Designing a minibinder for an LprI-like domain

How can a small protein grip a helical surface where acidic side chains lie among basic, aliphatic and aromatic ones? Charged groups give up favorable contact with water when buried, while nonpolar patches need a cover of matching shape. Here an 86-residue minibinder faces that problem on a lysozyme inhibitor LprI-like N-terminal domain-containing protein from Enterobacteriaceae. All structures and binding effects are computed rather than measured, and may be mistaken.

Target sequence: MKKIVFLFSTLLISHTLMAADQKDITADNAVDQCLDRYYEFSSECLEDLNEKTEAELKKAYETKLKALERVDYTKWWMGDEDRKKRMIEAFRKSQRGWLTYRDSYCEVATIGEQETHFIGAAWTGCTINMNKRRIKEIQLIVVETTR

Starting binder: MRRFERIEEYARSFDSFADFLEEVAEVFPHQREYYERRGFFSGGEYDYDADEEDDELYWSPFSPRRIRQRLLLNIDTLWDVVERRQ

This is the structural model for those sequences.
Amino acid sequence: MKKIVFLFSTLLISHTLMAADQKDITADNAVDQCLDRYYEFSSECLEDLNEKTEAELKKAYETKLKALERVDYTKWWMGDEDRKKRMIEAFRKSQRGWLTYRDSYCEVATIGEQETHFIGAAWTGCTINMNKRRIKEIQLIVVETTR
Amino acid sequence: MRRFERIEEYARSFDSFADFLEEVAEVFPHQREYYERRGFFSGGEYDYDADEEDDELYWSPFSPRRIRQRLLLNIDTLWDVVERRQ
């Protein structure tokens, strides 16, 4: 009467579904693990995730900033020091504007968790996913000359 | 985010973020150990109105944006503090 083989099929299906389910900007497996392990004490776990994703974003930003600072503006069409300074300042401004965008976006994206115990986790998930997107955007800035 | 806005307003009524955390730790003594472990009392001073155009302040764990994140992470505990202090 009891069928053990059925349980193995269930495990395989669950694994496949996890791989395909990034449909929600607040969803993150590490955030879910914080909640599963520490529910009422998950703020320390979530803080670690926030520190990690912010450090990853900072690294991508600083790496690109250093690349921009090394650009030889004498190879530009009509380049000068002021144009290089303005380009670098534009990159810095783009990052600050993006943070404003992210915070507004995540406020809306967490609407379903407003006034619930899960708002911090939802915000953390949104931050992780938005930071990943921004890191890709930063990495797409090509600073090499095309000669 | 009505509760978050009230928590943020209450935190701003203190001279510093560290002073706010001292108030939280007096209501919930267990939170003092957490704040001490994270270095929240000994970190840089927090100015809620600080201009984040300086990269050092912008990336600081005590920048206004990082402080706001921490308020969200602790919303249940902080809401209890706000309610007791009405």

Each variant is made from, and compared with, the working design, meaning the best so far. Residues belong to the binder unless marked as the target's.

Arg2 grazes target Glu115, Arg37 forms a salt bridge with target Glu44, and Arg65 pairs with target Glu54 beside target Leu99 and Arg102. Would a colleague be justified in expecting poorer binding from Arg2His + Arg37Tyr + Arg65Lys?

Result: Yes, predicted binding is far poorer, and the starting design stays. No reliable bound structure emerges. Losing the Arg37 charge pair may contribute, but the substitutions cannot be judged separately.

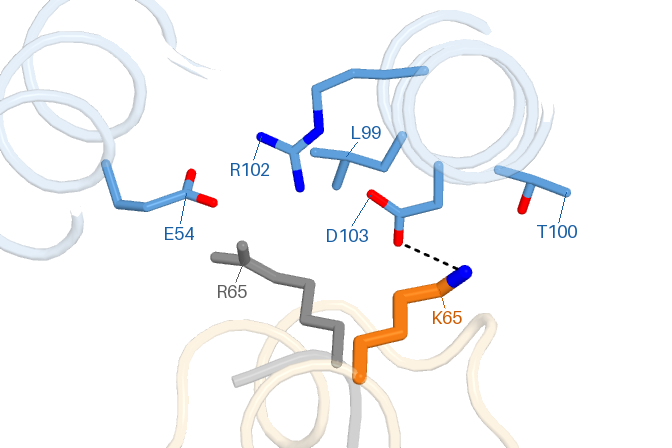
Arg65Lys is shown near target Glu54, Leu99 and Arg102, with the old side chain gray, the new one orange and target residues blue. Dashes in these pictures mark polar contacts in a single prediction; the discussion ignores those that don't recur across predictions.

Arg65, besides pairing with target Glu54, rests on target Leu99 near the like charge of target Arg102. Does Arg65Asn make a tighter or a looser binder?

Result: Neither; predicted affinity is about the same, and Arg65 stays. Asparagine only skims this patch. Relief from repulsion may offset the lost salt bridge.

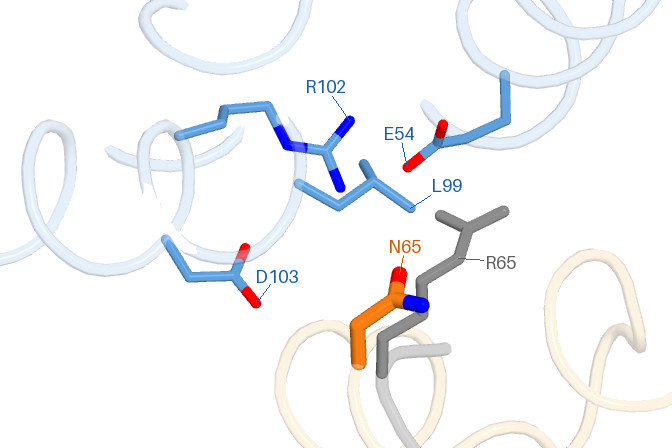
Arg65Asn is shown with target Glu54, Leu99, Arg102 and Asp103.

Tyr34 lies against target Glu44, Arg38 forms salt bridges with target Asp48 and Glu51, and the Glu53 backbone hydrogen-bonds to target Arg92 and Arg96. Would you regret ordering Tyr34His + Arg38His + Glu53Gln?

Result: Probably; computed binding is much worse. The binder cannot be placed with confidence. Histidine, being shorter and mostly neutral, may replace Arg38 poorly among these acids, though its effect is not isolated.

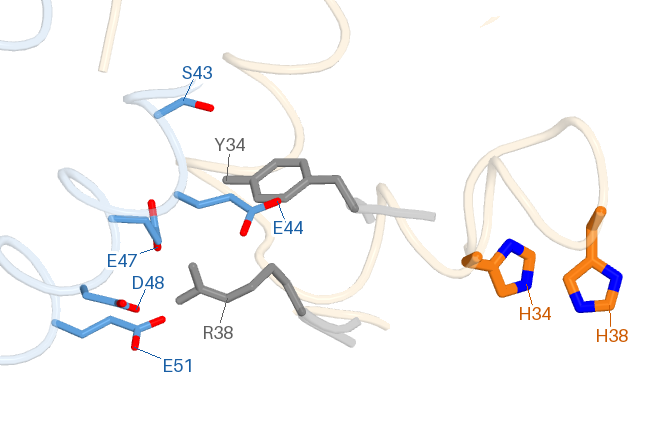
Arg38His and Tyr34His are laid onto the earlier design's pose, near target Glu44, Glu47, Asp48 and Glu51.

Arg2, in the opening loop, makes only glancing contact with target Glu115. Would you keep Arg2Thr or drop it?

Result: Keep it; predicted binding improves, making this the working design. Threonine touches the same residue just as lightly, and Met1 loses its packing against target Gln114. These contacts do not explain the gain.

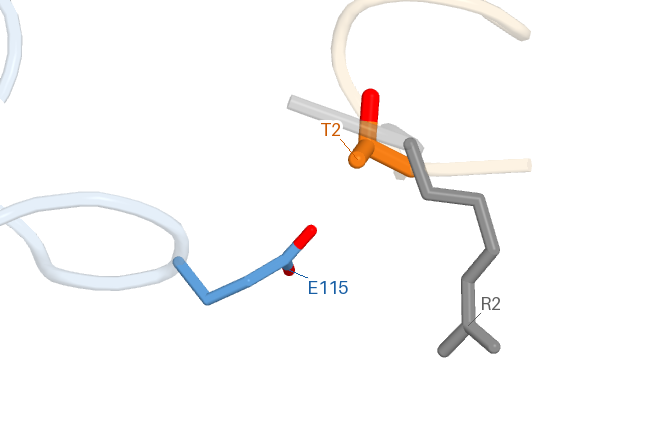
Arg2Thr is shown beside target Glu115.

Tyr34 meets target Glu44, Arg68 brushes target Glu107 and Trp123, and Leu73 nestles against target Leu46, Glu47 and Gly120. Does Tyr34His + Arg68Tyr + Leu73Asn weaken the interaction?

Result: Yes, the modelled interaction weakens greatly, leaving no trustworthy pose. Polar asparagine may suit the partly nonpolar site of Leu73 badly, but either companion could share responsibility.

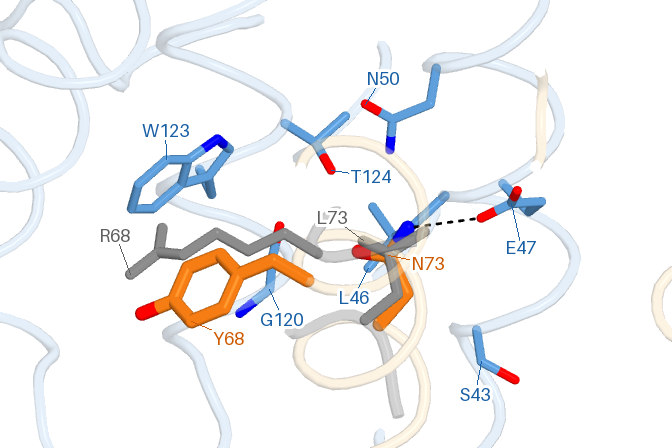
Leu73Asn and Arg68Tyr are shown with target Leu46, Glu47, Gly120 and Trp123.

Loop residue Glu53 leans on target Arg96 and hydrogen-bonds to it through the backbone. Is Glu53Asp predicted to improve on the working design?

Result: No, they are roughly equal, so Glu53 remains. Aspartate loses the packing but keeps the backbone bond, which probably depends little on side-chain length.

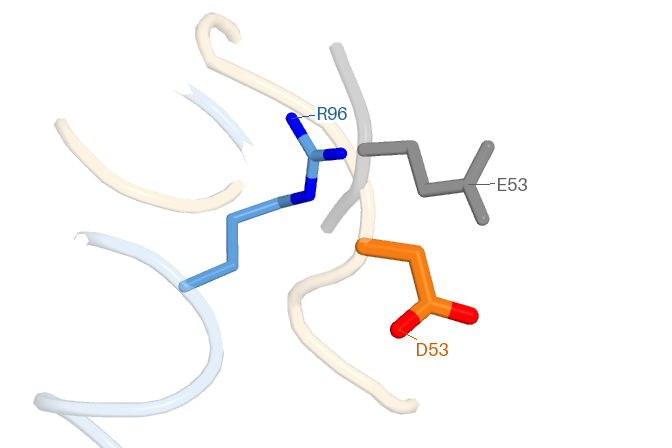
Glu53Asp is shown beside target Arg96.

Thr2 just reaches target Glu115, while loop residue Ala50 has no lasting target contact. A colleague suspects that Thr2Ser + Ala50Ser binds more poorly. Do you agree?

Result: The prediction sides with your colleague. The bound arrangement is uncertain, and the sparse original contacts offer no explanation.

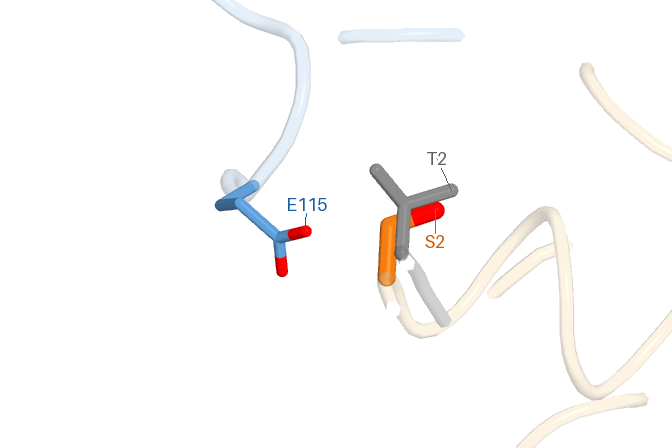
Thr2Ser is shown beside target Glu115.

Tyr58, in helix 4, hydrogen-bonds to target Gln95 and lies across target Gln95, Arg96 and Leu99. Is the Tyr58Ile variant tighter or looser than the working design?

Result: Tighter, by prediction, and it is carried forward. Isoleucine still meets target Arg96 and Leu99, and Trp59 now reaches target Gln95, although the tyrosine's hydrogen bonds disappear, as does that from Gln69 to target Glu54. A smaller side chain may let the neighboring tryptophan settle better.

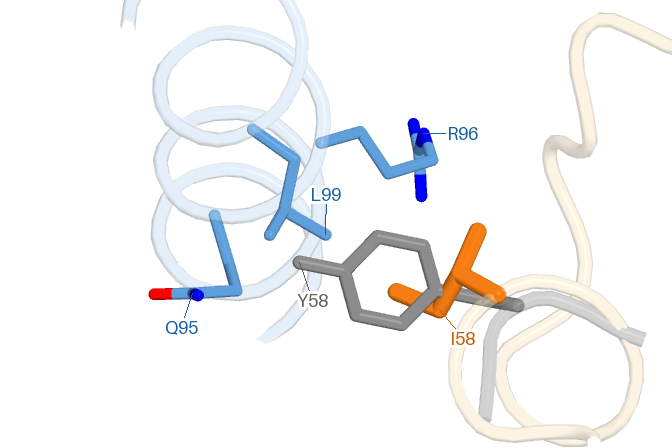
Tyr58Ile is shown with target Gln95, Arg96 and Leu99.

Glu52 sits in a loop, scarcely touching target Arg96. As far as binding goes, is Glu52Pro an order you would regret?

Result: Not really; expected binding is about unchanged, and Glu52 stays. Proline makes no persistent target contact, but there seems to be little here to lose.

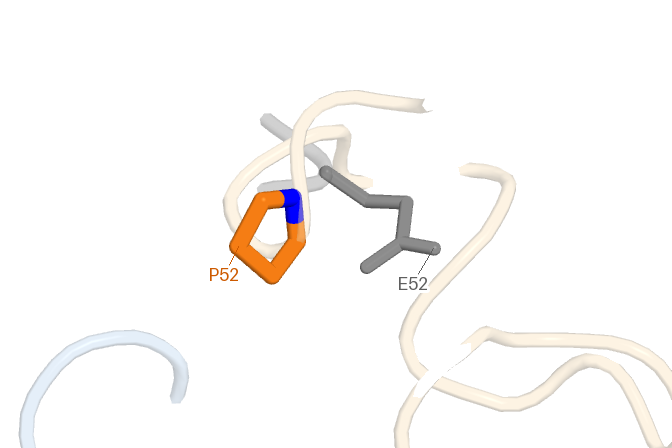
Glu52Pro is shown with no target residue close enough to draw.

Arg65 now rests against target Leu99 and Asp103, and Leu73 against target Leu46, Glu47 and Gly120. Should Arg65Ala + Leu73Phe, both in helix 5, be kept or dropped?

Result: Drop it; predicted binding suffers. Alanine merely grazes target Asp103, phenylalanine trades target Gly120 for target Ser43 and Asn50, and Arg66 loses its salt bridge to target Glu47. Either substitution could be responsible.

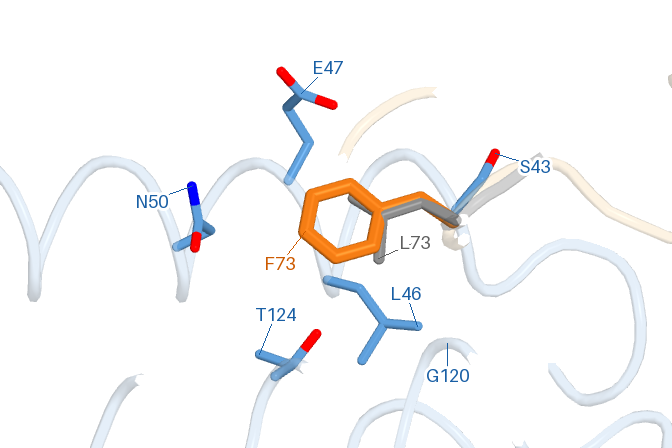
Leu73Phe is shown with target Ser43, Leu46, Glu47 and Asn50.

With Arg65 retained, Leu73Phe alters only the side chain facing target Leu46, Glu47 and Gly120. Does it weaken the interaction?

Result: Yes, computed binding weakens, despite a new salt bridge from Arg68 to target Glu107. The ring again gains target Asn50 and loses target Gly120, suggesting that a broad, flat side chain fits here less well than leucine.

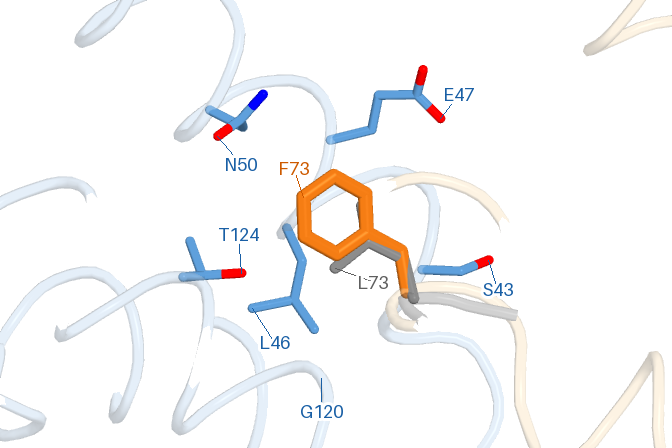
Leu73Phe is shown with target Leu46, Glu47, Asn50 and Gly120.

Tyr34, in helix 3, contacts target Glu44, and loop residue Phe40 covers target Glu47. Is Tyr34Arg + Phe40Trp predicted to be an improvement?

Result: Yes, a large one, and it becomes the working design. Arg34 forms salt bridges with target Glu44 and Glu47 and a hydrogen bond to target Ser43, while Trp40 lies against target Glu47. That glutamate also gains Arg38 and Asn74 as polar partners in place of Arg66 and Arg70. Either the added charge or the larger ring could explain the gain.

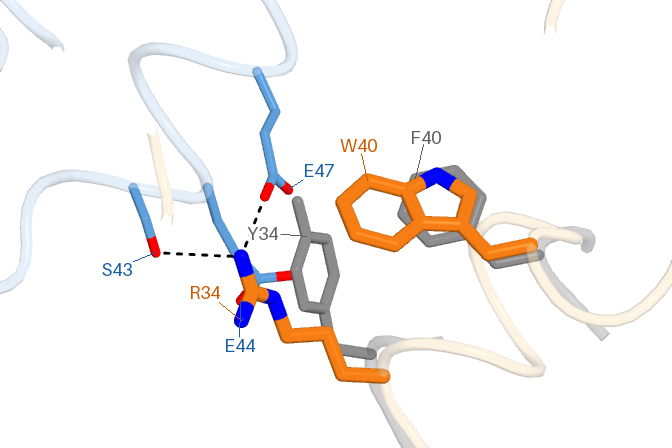
Tyr34Arg and Phe40Trp are shown with target Ser43, Glu44 and Glu47.

Arg34 now engages target Ser43, Glu44 and Glu47. Is it true, as a colleague thinks, that the reversal Arg34Tyr binds more poorly?

Result: No, predicted binding is comparable, and the working design stands. Tyrosine simply rests on target Glu44, without the salt bridges. Since this variant retains Trp40, it points to Phe40Trp as the source of the preceding gain, perhaps through broader coverage of target Glu47.

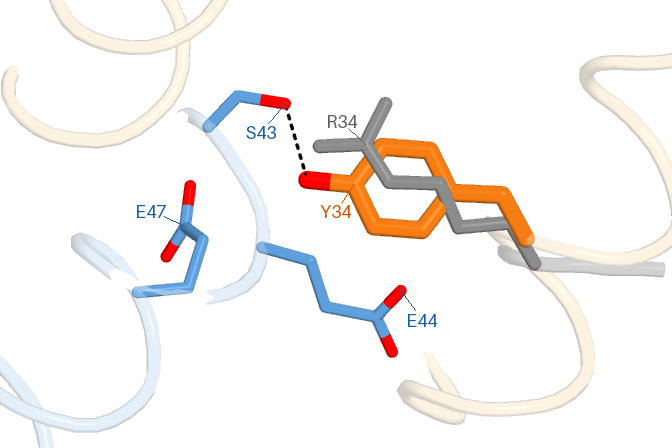
Arg34Tyr is shown with target Ser43, Glu44 and Glu47.

Ile75 touches target Ile119, while Arg34 bonds to target Ser43, Glu44 and Glu47. Does Arg34Tyr + Ile75His bind more tightly or more loosely?

Result: Neither; modelled affinity roughly matches the working design, which is retained. Tyr34 meets target Glu44 and His75 still meets target Ile119, so position 75 apparently tolerates some polarity.

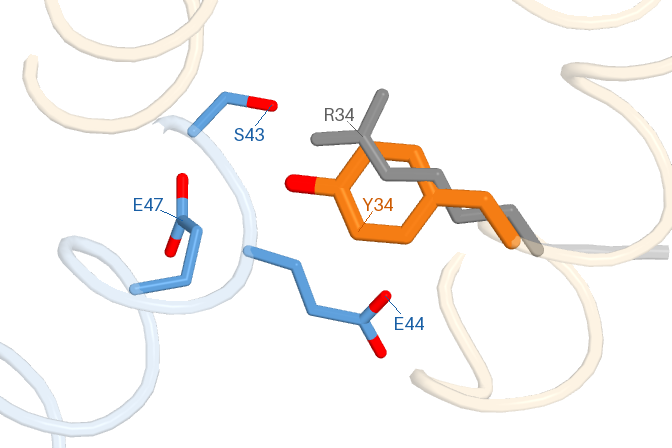
Arg34Tyr is shown near target Ser43, Glu44 and Glu47.

Asn74, in helix 5, donates a hydrogen bond to target Glu47. Would ordering Asn74Tyr be cause for regret?

Result: Probably; predicted binding gets worse. Tyrosine also bonds to target Glu47 and presses against it and target Ser43, but Arg34 loses its polar links to both. The ring may crowd this busy junction.

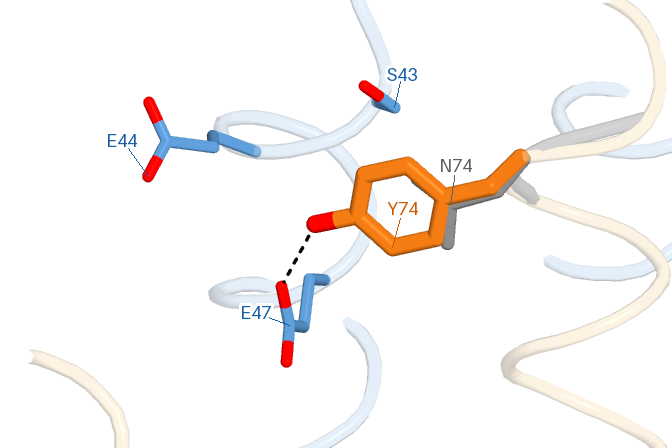
Asn74Tyr is shown with target Ser43, Glu44 and Glu47.

Arg34 pairs with target Glu44 and Glu47, Arg66 lies along target Glu54, and Leu73 contacts target Leu46, Glu47 and Gly120. Would you keep or drop Arg34His + Arg66Tyr + Leu73His?

Result: Drop it; computed binding suffers badly. His34, Tyr66 and His73 hydrogen-bond to target Glu47, Glu54 and Thr124, respectively. Those bonds may not repay the cost of burying a polar ring at position 73, though no single cause is established.

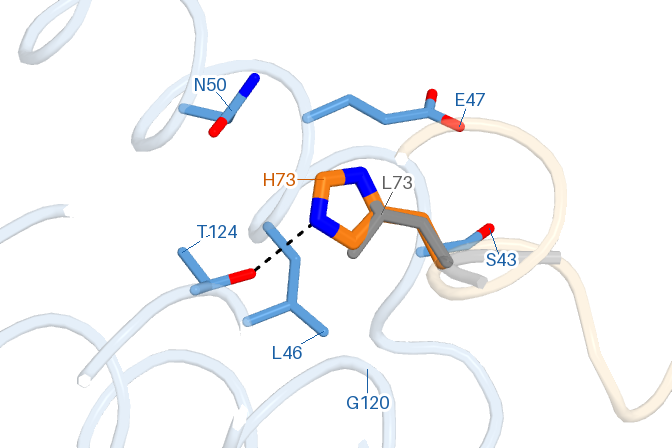
Leu73His is shown with target Leu46, Glu47, Asn50, Gly120 and Thr124.

Asp55, in helix 4, hydrogen-bonds to target Tyr61 and pairs with target Arg92, while Leu72 sits against target Trp123. Does Asp55Met + Leu72Thr weaken the interaction?

Result: Yes, predicted binding falls sharply. Methionine touches target Tyr61, Arg92 and Arg96 without polar bonds, and threonine meets target Ile119 and Trp123. Losing the carboxylate, shrinking the nonpolar cover on the tryptophan, or both could account for it.

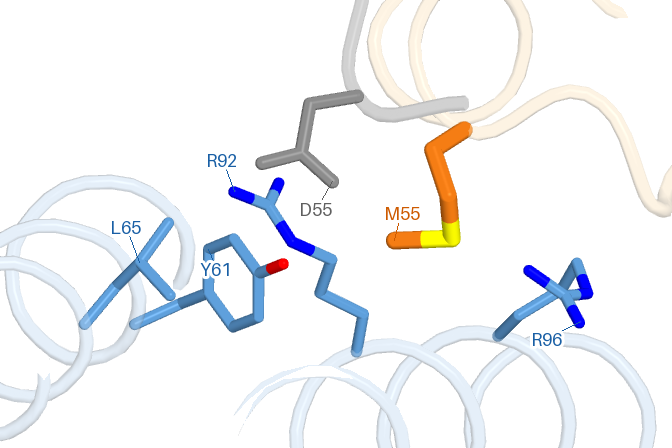
Asp55Met is shown with target Tyr61, Leu65, Arg92 and Arg96.

Arg34 reaches target Ser43, Glu44 and Glu47, loop residue Ser42 has no regular target partner, and Leu73 faces target Leu46, Glu47 and Gly120. Is Arg34Tyr + Ser42Asp + Leu73Ile predicted to improve on the working design?

Result: Yes, and it takes over. Ile73 fits against target Ser43, Leu46, Glu47 and Asn50, Tyr34 returns to target Glu44, and Asp42 finds no stable contact. Arg34Tyr alone is about neutral, so isoleucine's branching may help, but its effect cannot be separated from that of Ser42Asp.

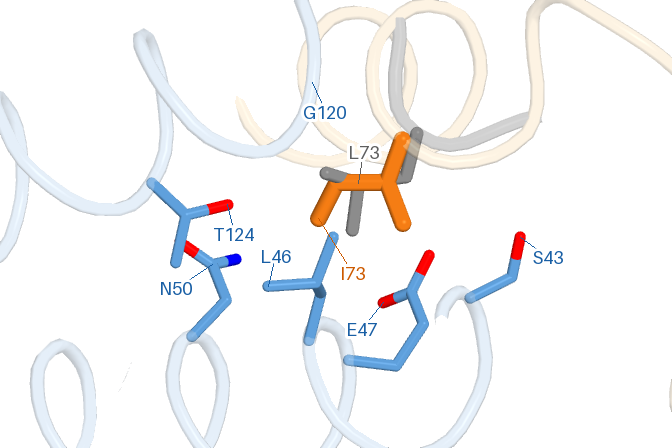
Leu73Ile is shown with target Ser43, Leu46, Glu47 and Asn50.

The best design overall carries Arg2Thr + Phe40Trp + Ser42Asp + Tyr58Ile + Leu73Ile. It has a confidently modelled interface and is predicted to bind far better than the start.

Final binder: MTRFERIEEYARSFDSFADFLEEVAEVFPHQREYYERRGWFDGGEYDYDADEEDDELIWSPFSPRRIRQRLLINIDTLWDVVERRQ

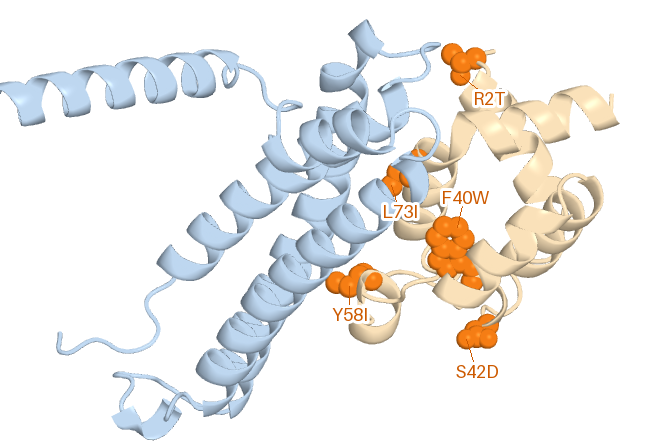
The final complex is shown with the target pale blue, the binder pale orange and side chains that differ from the start as orange spheres.

What does this target want from a binder? The predictions favor tryptophan at position 40 over target Glu47, and isoleucine at 58 beside Trp59, which lies against target Leu57, Lys58, Tyr61 and Gln95. They favor an aliphatic side chain, leucine or isoleucine, at 73 against target Leu46, and threonine at 2 for reasons the contacts leave unclear.

The favored designs also retain Arg37 and Arg38 opposite target Glu44, Asp48 and Glu51, Asp55 at target Tyr61 and Arg92, and Leu72 on target Trp123, although these are changed only in combinations. Positions 34, 52, 53, 65 and 75 each tolerate an alternative. The predictions argue against phenylalanine at 73 and tyrosine at 74 and, less certainly, against polar residues at 72 or 73 and removing the charges at 37, 38 or 55. On this surface, extra hydrogen bonds and salt bridges do not by themselves signal better predicted binding.